# Side-chain changes in a minibinder for an Actinomycetes acyl-CoA dehydrogenase

A helical phenylalanine, set between two alanines, marks the site considered here on an acyl-CoA dehydrogenase from Actinomycetes. The starting binder has 72 residues and no reliably predicted position on this target. All structures and changes in binding described here are computed, and none has been measured.

Target sequence: MSDPSFERDILPLFRAEDVDAMAFAFDLSSYDELCENAEEVHTRLADGTMPCDAPWPAEDVGLFRDWIDAGMPR

Starting binder: GPPWPLSPPAAPAARRRAAELKRDLGTARAKRLYEEALRNLIEFYTGQPNPEAYRDYIDESRRNLREFLAAQ

Predicted starting complex, target first:
Amino acid sequence: MSDPSFERDILPLFRAEDVDAMAFAFDLSSYDELCENAEEVHTRLADGTMPCDAPWPAEDVGLFRDWIDAGMPR
Amino acid sequence: GPPWPLSPPAAPAARRRAAELKRDLGTARAKRLYEEALRNLIEFYTGQPNPEAYRDYIDESRRNLREFLAAQ
């Protein structure tokens, strides 16, 4: 597996409660909507403010960064 | 801790989503999300260091919230 995939690698990192908590703004489980917001989501994941109750470990934030840098493969 | 909701990256998306939801408020879920989006937008922009720069967004969101609440 040379590049991260949205469906295989990224989507499973979001909990159902994360998707519900963001639904007033956009759908974290939608490829198109996540791509539109990807850099800002990465910023909040990296600074630990999203989600505030269970900040992502650095390796998962790094995987999200790698996905963006690879061109957000589906 | 702070509410999940409006970290800075969500504010433009929340504006788009509020506009989308406003077009079809036919479900309890859509109404809840619409009110949540408006309240979070108001809180976010009024809390910025320079809220005057966002006056139009604040005024629009407050007007929409007032109209929504009056219709309930």

Each design alters the baseline, meaning the best binder so far, and is ranked against it. Changes always refer to binder residues.

## 1. p.Ala14Tyr

Ala14, in binder helix 1, has no assignable contacts at the start. With tyrosine here, the design ranks worse. Its placement remains uncertain, so contacts offer no explanation.

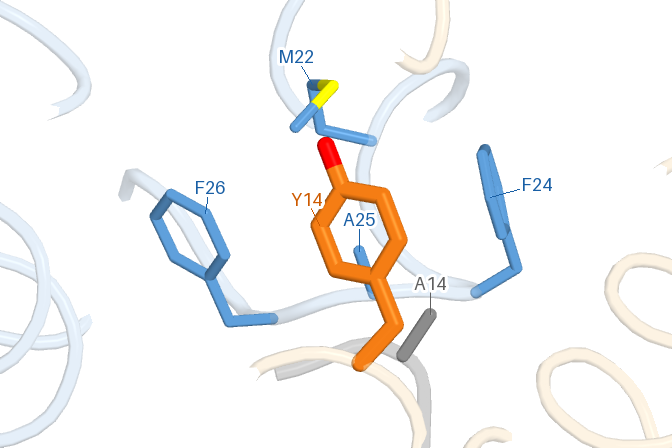
The p.Ala14Tyr change, with the old side chain gray, the new one orange, and target Met22, Phe24, Ala25 and Phe26 blue. In every panel, a dashed line is a polar contact in that particular model; the text follows the consensus of the predictions, so the two can differ.

## 2. p.Pro9Phe + p.Arg17Tyr

Aromatic rings replace two helix 1 residues that have no established partners. This design ranks worse, and the added rings fail to settle it on the target.

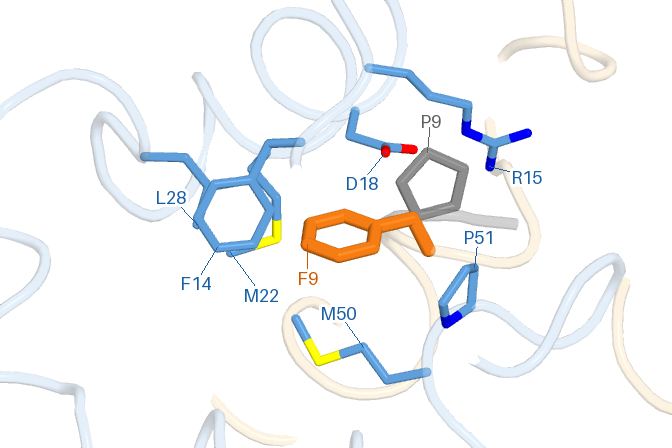
The p.Pro9Phe change with target Phe14, Arg15, Asp18, Met22, Leu28, Met50 and Pro51, the old binder superposed on the new pose.

## 3. p.Pro9Ala + p.Ala13Gly

Two helix 1 residues, both without defined contacts, become more flexible. The pair ranks worse. No dependable binding mode emerges to show why.

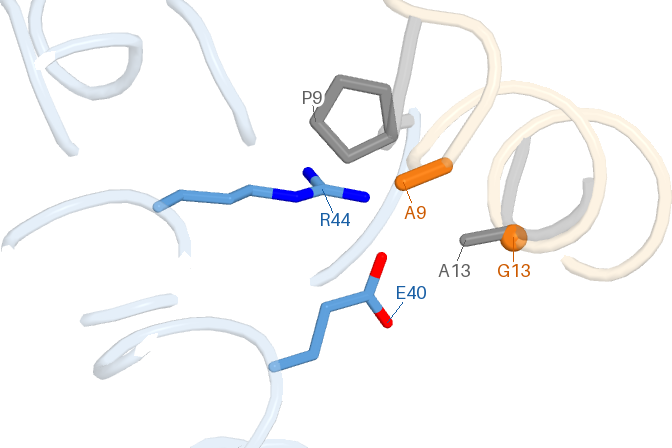
Changes p.Pro9Ala + p.Ala13Gly with target Glu40 and Arg44, the old binder superposed on the new pose.

## 4. p.Arg17Tyr + p.Glu36Lys

The still unplaced binder loses a positive charge in helix 1 and reverses a negative one in helix 2. The result ranks worse, with its interface unresolved.

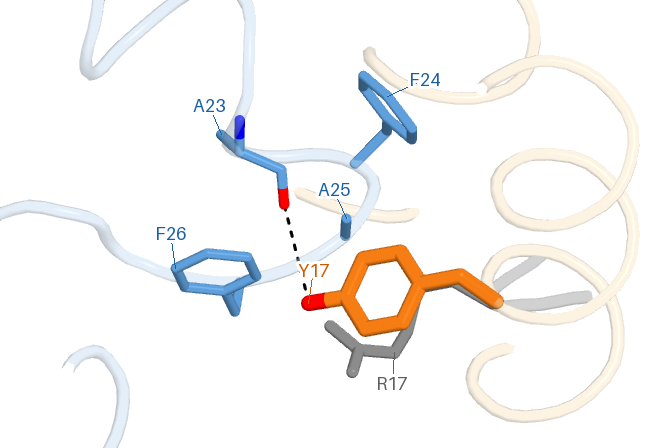
The p.Arg17Tyr change with target Ala23, Phe24, Ala25 and Phe26, the old binder superposed on the new pose.

## 5. p.Arg29Tyr

Tyrosine replaces Arg29 of helix 2, whose partners are undetermined. The design ranks worse and yields no trustworthy contacts to interpret.

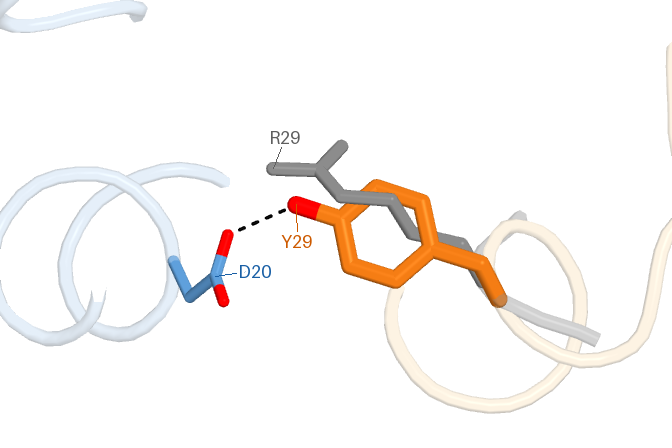
The p.Arg29Tyr change with target Asp20, the old binder superposed on the new pose.

## 6. p.Ala10Phe

Ala10 of helix 1, with no defined contacts, gains a phenyl ring. The design ranks far better and becomes the baseline. The binder now has a definite position, with Phe10 against target Met22, Phe26, Glu40, Val41, Arg44 and Met50. The ring probably anchors it by filling a largely hydrophobic pocket with charged edges.

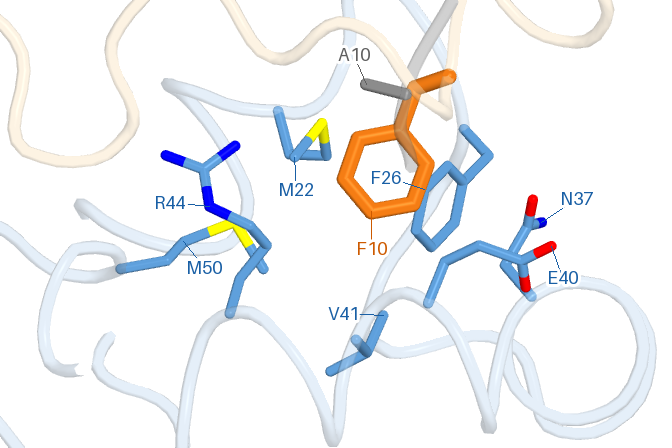
The p.Ala10Phe change with target Met22, Phe26, Asn37, Glu40, Val41, Arg44 and Met50.

## 7. p.Phe10Gln

A polar amide replaces the ring occupying that pocket, and the design ranks worse. Gln10 retains target Phe26 and Glu40 but loses Met22, Val41, Arg44 and Met50, suggesting that it offers too little nonpolar surface.

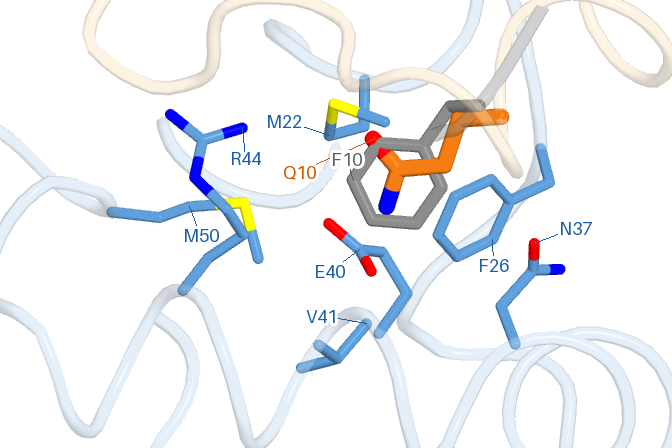
The p.Phe10Gln change with target Met22, Phe26, Asn37, Glu40, Val41, Arg44 and Met50.

## 8. p.Asn40Asp

Binder Asn40, in helix 2, rests against target Phe24. Its acidic counterpart ranks worse. Asp40 keeps the same contact, so packing does not explain the result, although a charge beside the ring may be costly to desolvate.

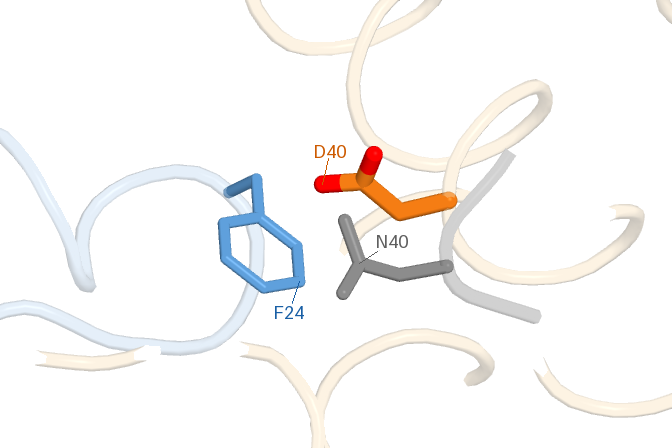
The p.Asn40Asp change with target Phe24.

## 9. p.Phe10Pro

Proline replaces the phenylalanine seated among target Met22, Phe26 and their pocket neighbours. This design ranks far worse and can no longer be placed reliably. Proline probably leaves the pocket empty and may also distort helix 1.

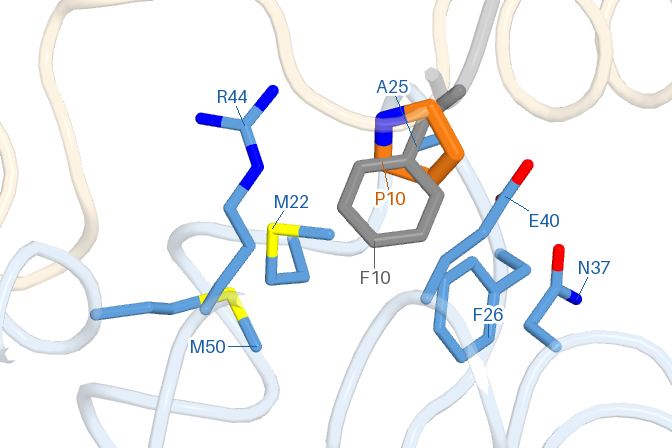
The p.Phe10Pro change with target Met22, Ala25, Phe26, Asn37, Glu40, Arg44 and Met50.

## 10. p.Phe10Trp

The ring in the same pocket is enlarged to an indole. The design ranks worse, although Trp10 keeps every partner of Phe10 and adds target Asn37. The contacts alone do not account for this; the larger ring may fit with some strain.

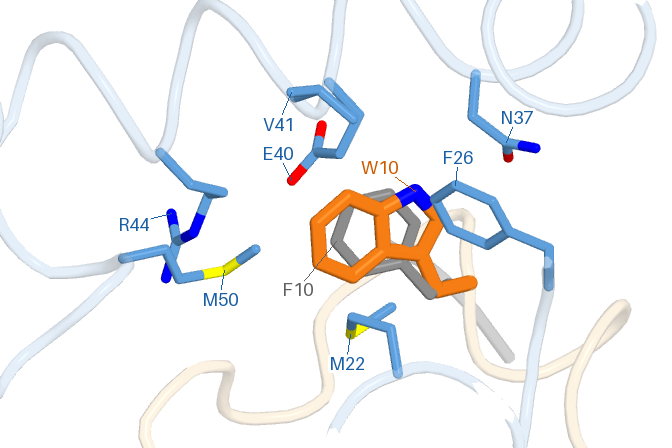
The p.Phe10Trp change with target Met22, Phe26, Asn37, Glu40, Val41, Arg44 and Met50.

## 11. p.Glu36Leu + p.Ala37Phe

Binder Glu36 and Ala37, in helix 2, both lie against target Phe24. Their more hydrophobic replacements rank far worse, and the binding mode becomes uncertain. A ring at position 37 may crowd Phe24, but the two effects cannot be separated.

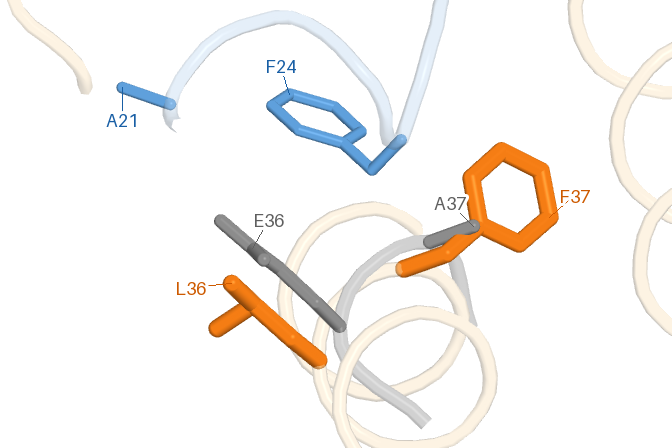
Changes p.Glu36Leu + p.Ala37Phe with target Ala21 and Phe24, the variant superposed on the earlier pose.

## 12. p.Arg17Gln + p.Arg29Ala

Binder Arg17 forms a salt bridge with target Glu33, hydrogen-bonds to the Ala23 backbone and leans on Phe24 and Ala25. Binder Arg29 pairs with target Asp20. Without both arginines, the design ranks far worse and loses its defined position. Lost charge pairing is a plausible cause, though neither change is isolated.

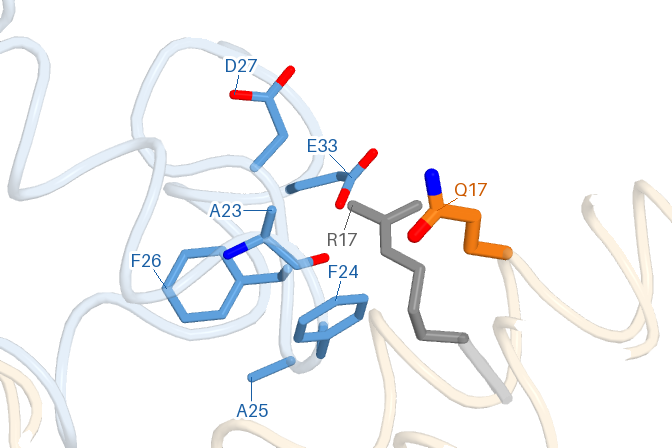
The p.Arg17Gln change with target Ala23, Phe24, Ala25, Phe26, Asp27 and Glu33.

## 13. p.Phe10Leu + p.Ala13Gly

Binder Phe10 fills the pocket, while Ala13 meets target Ala25. Shrinking both ranks worse. Leu10 reaches only target Phe26, Asn37 and Glu40, and Gly13 just grazes Ala25.

Elsewhere, hydrogen bonds form from the binder's Pro5 backbone to target Arg44 and from binder Ser7 to target Glu40, and binder Arg17 meets target Phe26. However, binder Trp4 loses its hydrogen bond to target Asp18, and binder Ala14 leaves Phe24. The gains apparently do not offset these losses and the emptier pocket.

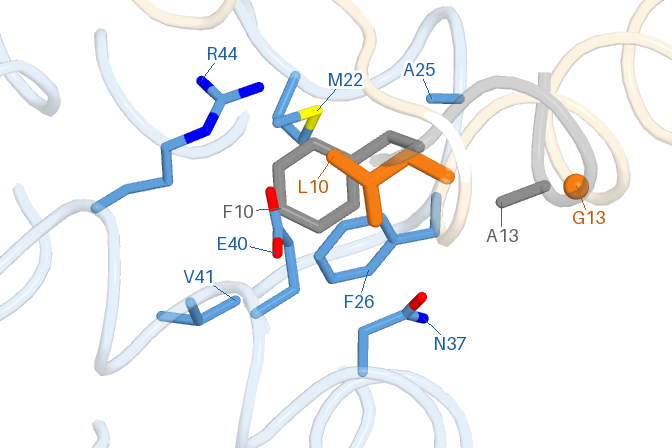
Changes p.Phe10Leu + p.Ala13Gly with target Met22, Ala25, Phe26, Asn37, Glu40, Val41 and Arg44.

## 14. p.Ala14Leu + p.Arg17Ile

Both original residues touch target Phe24 and Ala25, and Arg17 also makes polar links to target Ala23 and Glu33. The design ranks far worse, with no dependable placement. Isoleucine cannot make those links, and leucine may be too bulky; either could be responsible.

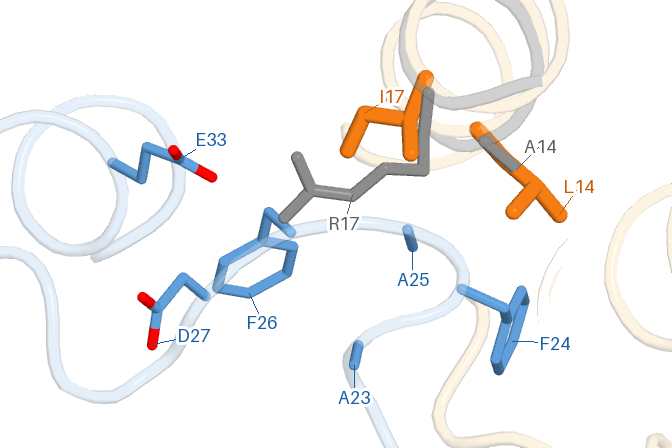
Changes p.Ala14Leu + p.Arg17Ile with target Ala23, Phe24, Ala25, Phe26, Asp27 and Glu33, the variant superposed on the earlier pose.

## 15. p.Pro5Glu

Pro5, in the binder's N-terminal loop, only brushes target Thr49. Glutamate ranks better and joins Phe10 in the baseline. Glu5 lies against target Met50, and binder Pro3 gains target Glu17, while binder Phe10 and Ala13 lose their packing with Met50 and Ala25, respectively. Removing proline may let the loop settle more favourably.

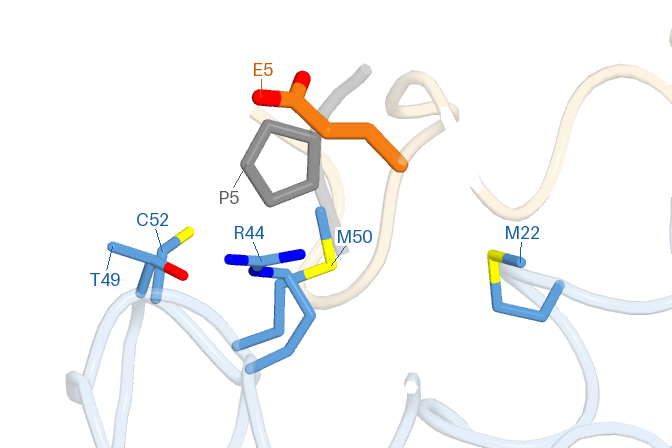
The p.Pro5Glu change with target Met22, Arg44, Thr49, Met50 and Cys52.

## 16. p.Glu5Val + p.Pro12Glu

Binder Glu5 touches target Met50, whereas Pro12 of helix 1 has no persistent partner. The combination ranks far better, and both changes enter the baseline. Val5 keeps the Met50 contact, and Glu12 makes no lasting one. Binder Phe10 regains Met50, binder Ser7 hydrogen-bonds to target Glu40, and binder Leu33 meets target Phe24.

Valine plausibly suits methionine better than a carboxylate does, and replacing proline may steady helix 1. Neither change can be credited alone.

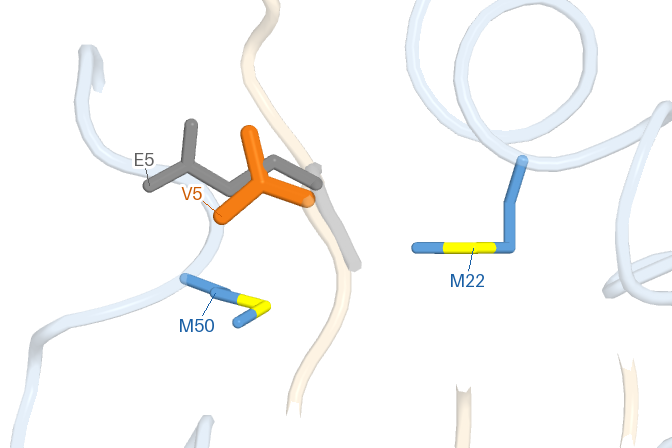
The p.Glu5Val change with target Met22 and Met50.

## 17. p.Ala13Gln + p.Ala14Glu

Binder Ala13 lightly skims target Ala25, Phe26 and Asn37, and Ala14 sits against target Phe24 and Ala25. With longer polar side chains at both, the design ranks far worse. Its position becomes unreliable, perhaps because helix 1 lies too close to the target to accommodate them.

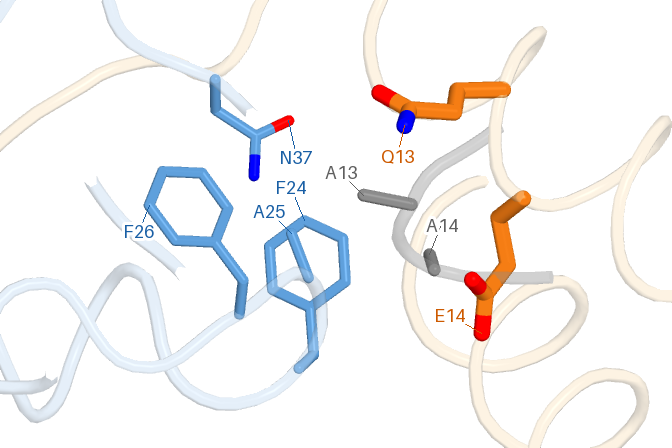
Changes p.Ala13Gln + p.Ala14Glu with target Phe24, Ala25, Phe26 and Asn37.

## 18. p.Phe10Val

Valine replaces the ring contacting target Met22, Phe26, Glu40, Val41, Arg44 and Met50. The design ranks far worse. Val10 retains only Glu40, binder Trp4 loses target Val41 and Leu45, and binder Leu33 leaves Phe24. The short branched side chain probably cannot reach into the pocket, loosening other contacts as well.

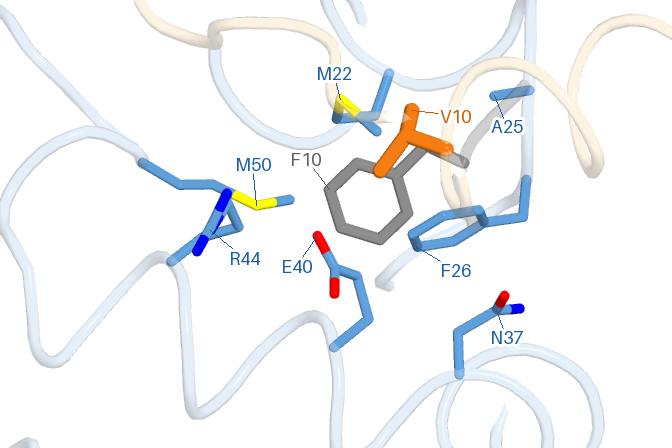
The p.Phe10Val change with target Met22, Ala25, Phe26, Asn37, Glu40, Arg44 and Met50.

## The resulting binder

Design 16 is the best overall. It carries p.Pro5Val + p.Ala10Phe + p.Pro12Glu, ranks far better than the start and has a confidently predicted interface.

Final binder: GPPWVLSPPFAEAARRRAAELKRDLGTARAKRLYEEALRNLIEFYTGQPNPEAYRDYIDESRRNLREFLAAQ

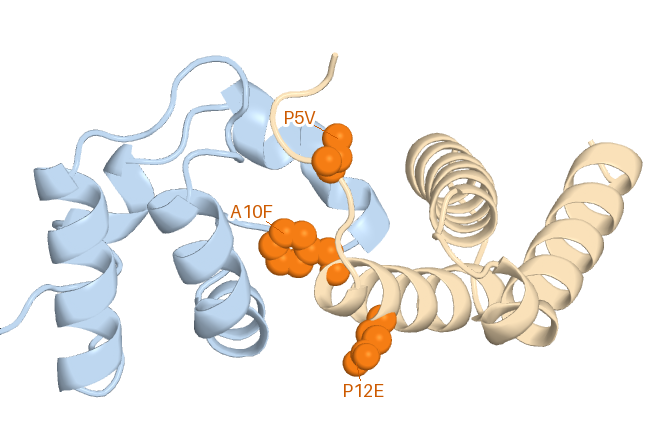
The whole final complex, with the target pale blue, the binder pale orange and side chains that differ from the start as orange spheres.

## What this target wants from a binder

The predictions favour phenylalanine at binder position 10, in the pocket lined by target Met22, Phe26, Val41 and Met50. Shape seems to matter, since smaller, polar and larger alternatives all rank worse.

In the binder loop, Trp4, which is never varied, covers a hydrophobic patch including target Phe14, Met22, Leu28 and Leu45 and hydrogen-bonds to Asp18. Binder Pro3 makes a backbone hydrogen bond with target Cys52, and Ser7 bonds to target Glu40. Valine at position 5, against target Met50, is favoured together with glutamate at position 12.

Target Phe24 is surrounded by binder Leu6, Ala14, Arg17, Leu33, Glu36, Ala37 and Asn40. Largely on the evidence of paired changes, the predictions favour alanines at 13, 14 and 37, and arginines at 17 and 29 to complement the acidic surface. They disfavour added bulk around Phe24, aspartate at binder position 40, and any tested replacement of Phe10, especially proline or valine.